The target is a PqqD family protein from Halieaceae.

Target sequence: MDLDQLISLSPKVISQEIAGETVILDLQSECYFGLDAVGSRIWQLIREDASLRTIRDTLLEEYEVEEAQLLSDLEALLADARQRGLITLHRAPHTTDQTHN

Starting nanobody, numbered sequentially along the chain: QVQLQESGGGLVQAGGSLRLSCAASGSISRHSETTWYRQAPGKQREWVATMLSMNMMAYASSVEGRFTLSRDNAKNTVYLQMNSLKPEDTAVYYCNLDDNGIQYWGQGTQVTVSS

The two are predicted to dock like this:
């Protein structure tokens, strides 16, 4: 996992936080998603353009959890969200980098 | 090795509520997924909702706002709270657990919603 990767939210989702939990509507798939309190915190950090490194560091500070467990849970959540088309992962551009589709 | 036990079905009037349970015995991974399906007589099986690993739940649009997933990790149990039930929710509800690509199925529980 590249901790300096950036995460983008799909432009086709709408989300709302209620009582520390999040509801996500995917306009393309006609599915609704829910996130619990921890998932909602991660979603909020993604909306604030946090890198994976910032998300990890923030959650380690806010929760009593071992880093290995946190990274495993974070990786699983991000994989689920990516598979469902809710996010994409990408790198910051470099002056000499080429991008592939 | 892993066995699923479904419960909570029954007969209820329209507008009523039921809570289904899917309890797993045995050792399951932290990131296992639990899915509820339903099948009415003469119809194809329909996806209802999935408790994805740890923090995320997904719902079919047909049940949006009326059904809610939750879990009790100490009991290895996933719940489907069904509110505002309609006659069209009448079906046998099945629980599926996917643990590292190995799938387990419950026997199904009947839900009948009368008008």
């Amino acid at each position: 996992m590249d901790l300096d990767q950036l995460i983008s939210l799909s432009p086709k989702v709408i989300s709302q936080e209620i009582a520390g939990e999040t509801v996500i509507l995917d306009l393309q798939s006609e599915c609704y998603f829910g996130l619990d309190a921890v998932g909602s915190r991660i979603w909020q950090l993604i909306r604030e353009d946090a890198s994976l490194r910032t998300i990890r560091d923030t959650l380690l500070e806010e929760y009593e959890v071992e880093e290995a467990q946190l990274l495993s849970d974070l990786e699983a959540l991000l994989a689920d969200a990516r598979q469902r088309g809710l996010i994409t992962l990408h790198r910051a551009p470099h002056t000499t980098d080429q991008t592939h589709n | 090795q892993v066995q699923l036990q479904e419960s909570g079905g029954g007969l209820v009037q329209a507008g009523g509520s039921l809570r289904l349970s899917c309890a797993a015995s045995g050792s399951i991974s932290r990131h296992s997924e639990t899915t509820w399906y339903r099948q009415a007589p003469g119809k194809q099986r329909e996806w209802v909702a999935t408790m994805l690993s740890m923090n995320m739940m997904a719902y079919a649009s047909s049940v949006e706002g009326r059904f809610t997933l939750s879990r009790d990790n100490a009991k290895n149990t996933v719940y489907l709270q069904m509110n505002s039930l309609k006659p069209e929710d009448t079906a046998v509800y099945y629980c599926n657990l996917d643990d590292n690509g190995i799938q387990y199925w419950g026997q199904g529980t009947q839900v009948t919603v009368s008008s």

All structures here are computed, and every effect on binding is a prediction drawn from them rather than a measurement.

## Candidate 1: M54F

The first mutation, M54F, replaced a CDR2 methionine that only grazed the target's Asp36 and Asp73. The result was a predicted loss. The new ring packed against Asp73, but a nonpolar face is a poor partner for a carboxylate, which may explain why closer contact did not help.

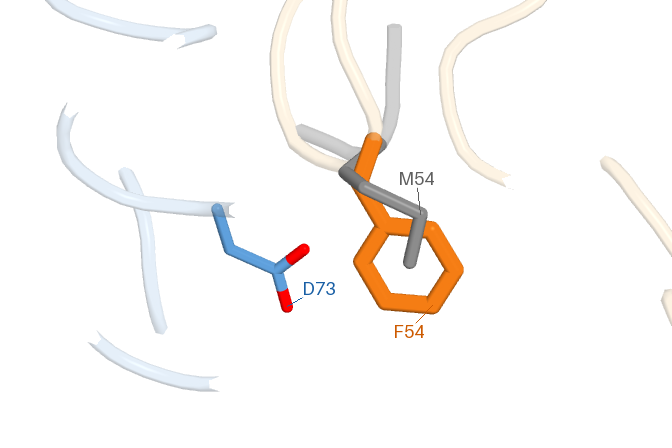
M54F beside the target's Asp73, with the old side chain in gray, the new one in orange and the target in blue. Only one of the repeated predictions is pictured each time, with dashes for its possible hydrogen bonds; only those that persist from model to model count as bonds in the text.

## Candidate 2: E33Y, S53F, M56W

In the nanobody, Glu33 of CDR1 sat near the like-charged target Asp80, and Ser53 of CDR2 hydrogen-bonded to it. Met56 nestled among the target's Phe33, Leu35, Leu77, Asp80, Ala81 and Leu86. Making all three aromatic was computed to be strongly unfavorable. No reliable binding pose emerged. Crowding is plausible, especially around position 56, though no single mutation can be blamed.

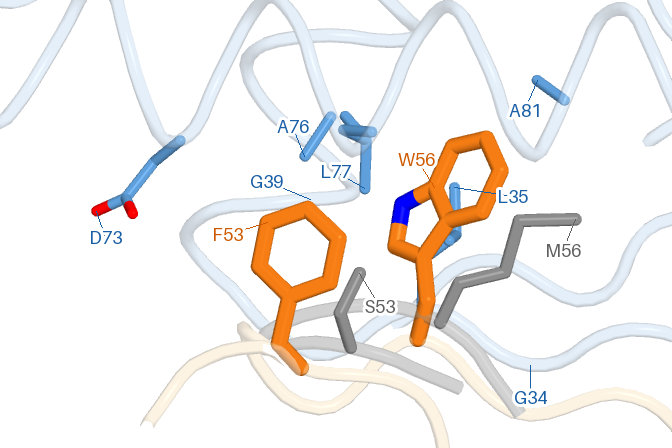
M56W and S53F with target residues including Leu35, Ala76, Leu77 and Ala81.

## Candidate 3: E33D, L52S, Y59S

This candidate shortened Glu33 and put serines at two CDR2 positions. Leu52 had rested on the target's Asp80 and Arg84, while Tyr59 had packed on the target's Tyr32 and shared a backbone hydrogen bond with it. A large predicted loss followed, and the nanobody could not be placed with confidence. The serines probably gave up too much packing surface.

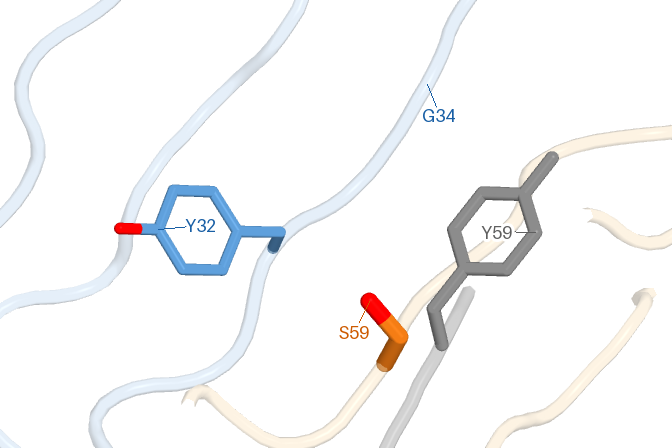
Y59S near the target's Tyr32 and Gly34.

## Candidate 4: L52N, S53L, N55Q

Alongside Leu52 and Ser53, both touching the target's Asp80, this set changed Asn55. That CDR2 residue packed on the target's Asp36 and Val38 and held Asp36 with two hydrogen bonds, one between backbones. The combination was computed to be highly unfavorable, leaving the pose uncertain. Swapping the polar and nonpolar characters of positions 52 and 53 may have mismatched both.

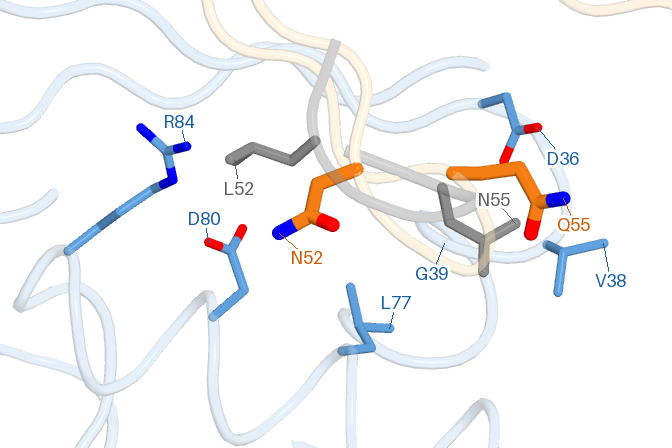
N55Q and L52N with target residues including Asp36, Val38, Asp80 and Arg84.

## Candidate 5: H31W, N55K, A58W

His31 in CDR1 lay against the target's Ser72 and Ala76 and hydrogen-bonded to Asp73, and Ala58 in CDR2 touched the target's Phe33. Both became tryptophan, while Asn55, the partner of target Asp36, became lysine. The predicted loss was large, with no dependable pose. Lysine might suit the nearby acid, but three longer side chains may have been too much to accommodate.

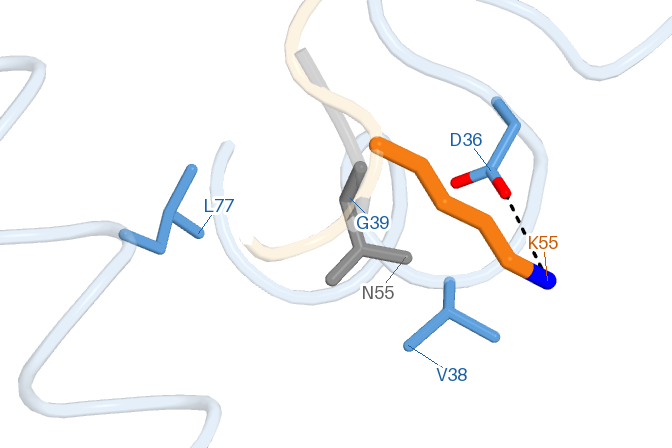
N55K among the target's Asp36, Val38, Gly39 and Leu77.

## Candidate 6: R30K, L52W, S53A

Arg30 in CDR1 packed on the target's Gln69 and Asp73, forming a salt bridge with the latter. It was mutated together with Leu52 and Ser53, the pair at target Asp80. These changes were computed to be very unfavorable.

Lys30 kept the bridge but left Gln69, Trp52 added contact with the target's Phe33, and Ala53 touched Ala76 and bonded to Asp80 through its backbone. Meanwhile, the nanobody's Asn55 lost its backbone bond to Asp36, and Met56 lost Phe33. The new contacts seem to have come at the cost of unseating CDR2.

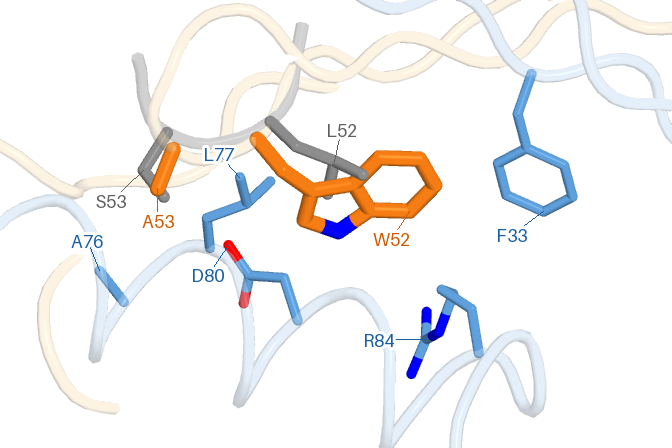
L52W and S53A with the target's Phe33, Ala76, Leu77, Asp80 and Arg84.

## Candidate 7: R30N, E33K, Y59D

Here the mutations replaced Arg30, bridged to target Asp73, reversed the charge of Glu33 near target Asp80, and put an acid where Tyr59 met target Tyr32. The outcome was a steep predicted loss, and no convincing complex formed in the model. Giving up a salt bridge and an aromatic contact together is a possible cause.

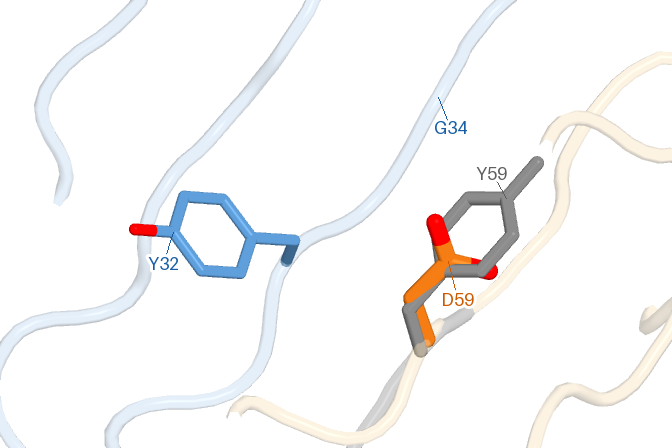
Y59D next to the target's Tyr32 and Gly34.

## Candidate 8: S53L

On its own, S53L exchanged the hydroxyl bonded to the target's Asp80 for a branched hydrocarbon. This was computed to be strongly unfavorable. Leu53 packed on the target's Ala76, but the nanobody's Leu52 lost contact with Asp80, Met56 with Leu86, and Asn55 lost its backbone bond to Asp36. A bulky, nonpolar group here apparently pushed its neighbors out of position.

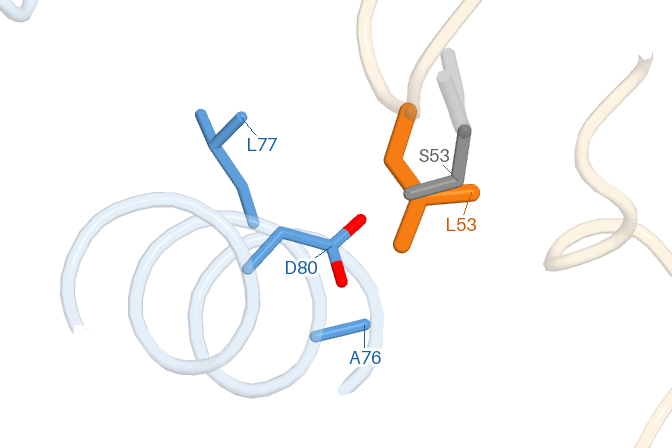
S53L facing the target's Ala76, Leu77 and Asp80.

## Candidate 9: N55H

N55H put an imidazole where asparagine had packed on the target's Asp36 and Val38 and hydrogen-bonded to Asp36. It brought a predicted gain and became the parent sequence.

His55 preserved all those contacts. Elsewhere, His31 traded packing on target Ser72 for a hydrogen bond, and Ser53 lost its bond to Asp80. The contacts do not clearly explain the gain, although histidine can offer a broader surface while still donating a hydrogen bond.

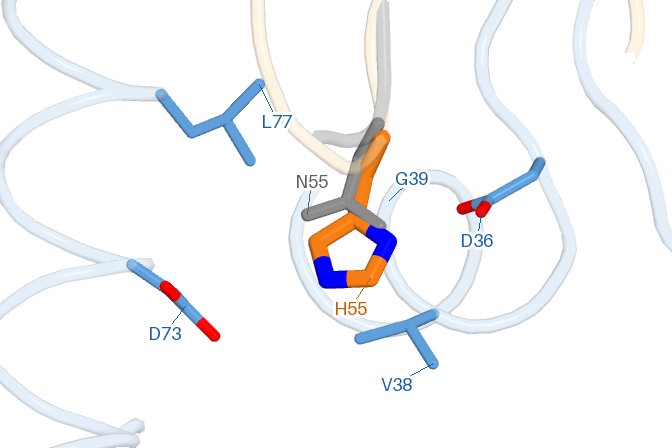
N55H with the target's Asp36, Val38, Gly39, Asp73 and Leu77.

## Candidate 10: L52Q, H55E, Y59D

In the new parent sequence, Leu52 touched the target's Phe33, Asp80 and Arg84, His55 held Asp36, and Tyr59 lay on Tyr32. Replacing all three produced a large predicted loss and no trustworthy pose. Glu55 would put a negative charge beside Asp36, and the other two mutations would likely weaken packing.

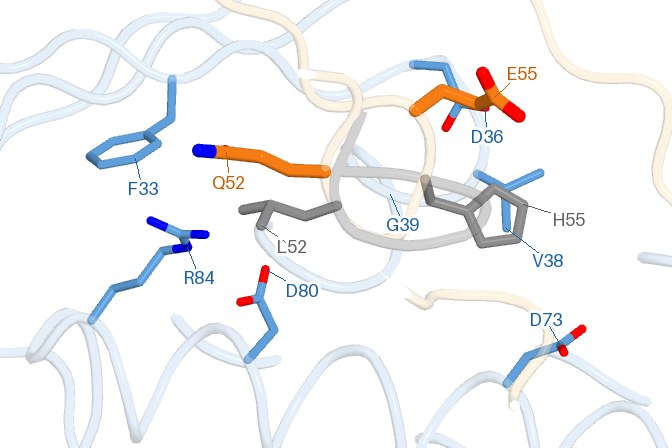
H55E and L52Q with target residues including Phe33, Asp36, Asp80 and Arg84.

## Candidate 11: E33D, L52A, Y59L

This set trimmed Glu33 and Leu52, both near the target's Asp80, and replaced the Tyr59 ring that met target Tyr32. It was computed to be markedly unfavorable.

Asp33 still faced a like charge, and Ala52 hardly reached Asp80 or Arg84. Leu59 kept the backbone bond to Tyr32 but not the packing, and framework Ser61 lost its hold on the target's Glu30. Backbone pairing appears to need support from the side chains around it.

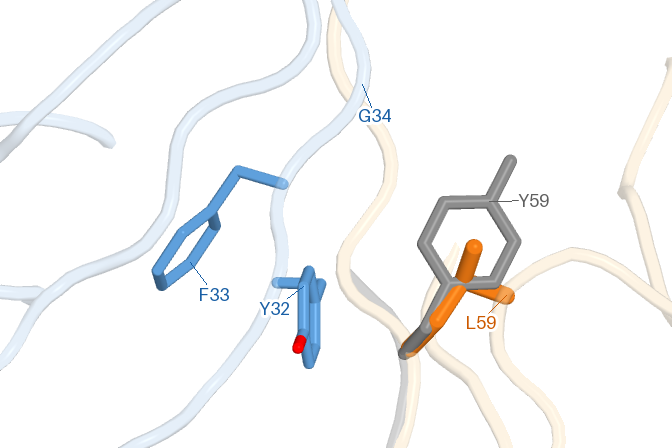
Y59L alongside the target's Tyr32, Phe33 and Gly34.

## Candidate 12: S53N, M56L, A58E

By now Ser53 only brushed the target's Leu77 and Asp80. Met56 filled the largely hydrophobic pocket between the target's strand and helix, and Ala58 touched its Phe33. The three mutations were computed to be favorable, and all were carried into the parent sequence.

Asn53 hydrogen-bonded to Asp80 and packed on Ala76 and Leu77, while Leu56 retained the methionine's pocket contacts. Glu58 stayed on Phe33 and added a salt bridge to the target's Arg84. The nanobody's His55 also reached Leu77. New polar pairings around an intact hydrophobic center could explain the gain, but the individual contributions were not separated.

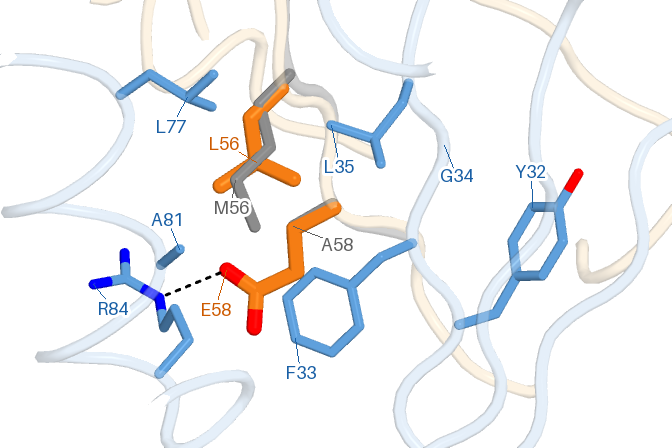
M56L and A58E with target residues including Phe33, Leu35, Leu77 and Arg84.

## Candidate 13: R30L

R30L removed the arginine that packed on the target's Gln69 and formed a salt bridge with Asp73. A predicted loss resulted. Leu30 made only glancing contact with Gln69, and the nanobody's Met57 slipped off target Leu35. Leucine probably lacked both the reach and the charge for this acidic stretch of helix.

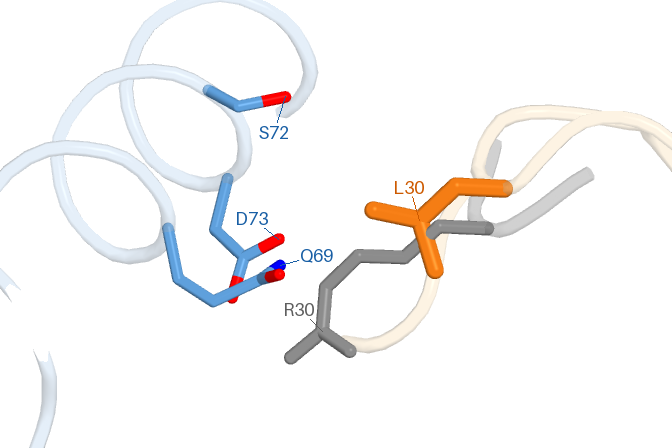
R30L near the target's Gln69, Ser72 and Asp73.

## Candidate 14: R30F, E33D, N53Y

These mutations replaced Arg30, the partner of target Asp73, along with Glu33 near Asp80 and Asn53, which bonded to Asp80 and touched Ala76 and Leu77. Together they gave a large predicted loss.

Neither Phe30 nor Asp33 made lasting contact. Tyr53 stayed on Ala76 but hydrogen-bonded to Asp73 instead, and His31 let go of the target's Ser72 and Ala76. Much of CDR1's grip on the helix seems to have gone.

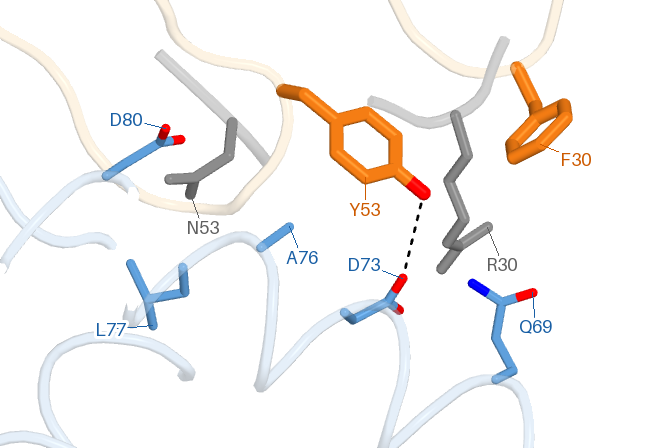
N53Y and R30F with the target's Gln69, Asp73, Ala76, Leu77 and Asp80.

## Candidate 15: E58D

Glu58 packed on the target's Phe33 and paired with Arg84, and E58D shortened it by one methylene. The mutation was computed to be unfavorable. Asp58 kept both interactions, though the nanobody's Met57 lost contact with target Leu35. The shorter acid may have tugged the loop to reach Arg84, but the contacts offer little evidence.

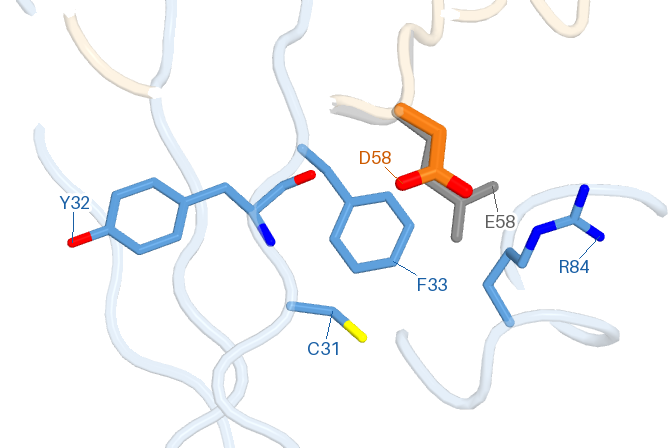
E58D with the target's Cys31, Tyr32, Phe33 and Arg84.

## Candidate 16: E33K

E33K reversed the charge of the CDR1 glutamate lying near the target's Asp80. Predicted binding was essentially unchanged, and the parent sequence was kept. Lys33 did form a salt bridge with Asp80. The cost of desolvating and ordering a flexible lysine may have offset that attraction.

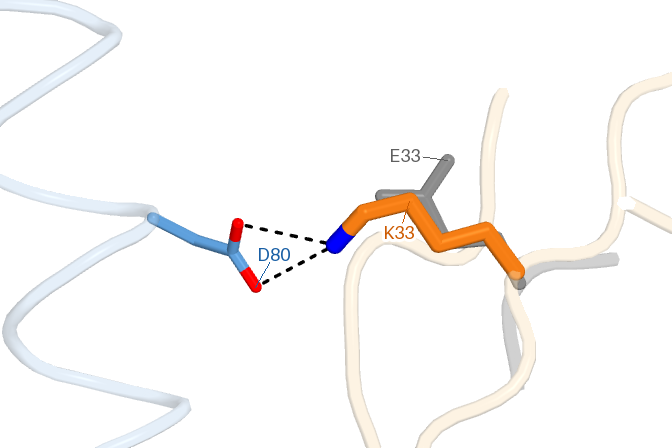
E33K beside the target's Asp80.

## Candidate 17: L52D, N53D, Y59K

Two aspartates replaced Leu52 and Asn53, both in contact with the target's Asp80, and lysine replaced Tyr59, which packed on the target's Tyr32 and Phe33. The set was computed to be strongly unfavorable and yielded no reliable pose. Repulsion from Asp80 and lost aromatic packing are both plausible causes.

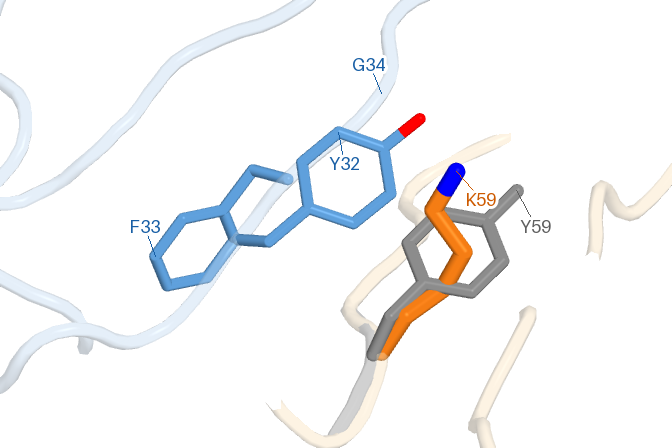
Y59K, with the variant overlaid on the parent's pose, near the target's Tyr32, Phe33 and Gly34.

## What this target wants

The best design was candidate 12, carrying S53N, N55H, M56L and A58E. Its modelled interface was confident, and its predicted gain over the starting nanobody was large.

Final sequence: QVQLQESGGGLVQAGGSLRLSCAASGSISRHSETTWYRQAPGKQREWVATMLNMHLMEYASSVEGRFTLSRDNAKNTVYLQMNSLKPEDTAVYYCNLDDNGIQYWGQGTQVTVSS

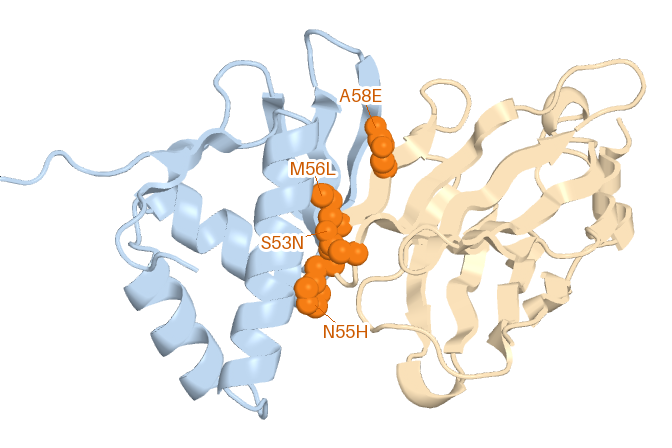
The final complex, with the target in pale blue, the nanobody in pale orange and the mutated side chains as orange spheres.

The predictions favor an interface carried by CDR2. The backbones of its His55, Met57 and Tyr59 paired with the target's Asp36, Gly34 and Tyr32, while Leu56 filled the pocket lined by target Phe33, Leu35, Leu77, Ala81 and Leu86. Keeping Leu52 and Tyr59 looks prudent, although they were only ever changed alongside other residues.

Around that center, the predictions favor well-fitted polar side chains on the nanobody: histidine at 55 for the target's Asp36, a compact, neutral hydrogen-bond donor at 53 for Asp80, and glutamate rather than aspartate at 58 for Arg84. In CDR1, they favor Arg30 against target Asp73, with His31 beside it on the helix. Reversing the charge at position 33 made little difference.

They argue against bulky nonpolar groups at 53, phenylalanine at 54, removing the positive charge at 30 and, less certainly, new acids facing the target's Asp36 or Asp80. An added contact was no guarantee of a predicted gain, especially when it disturbed the seating of CDR2.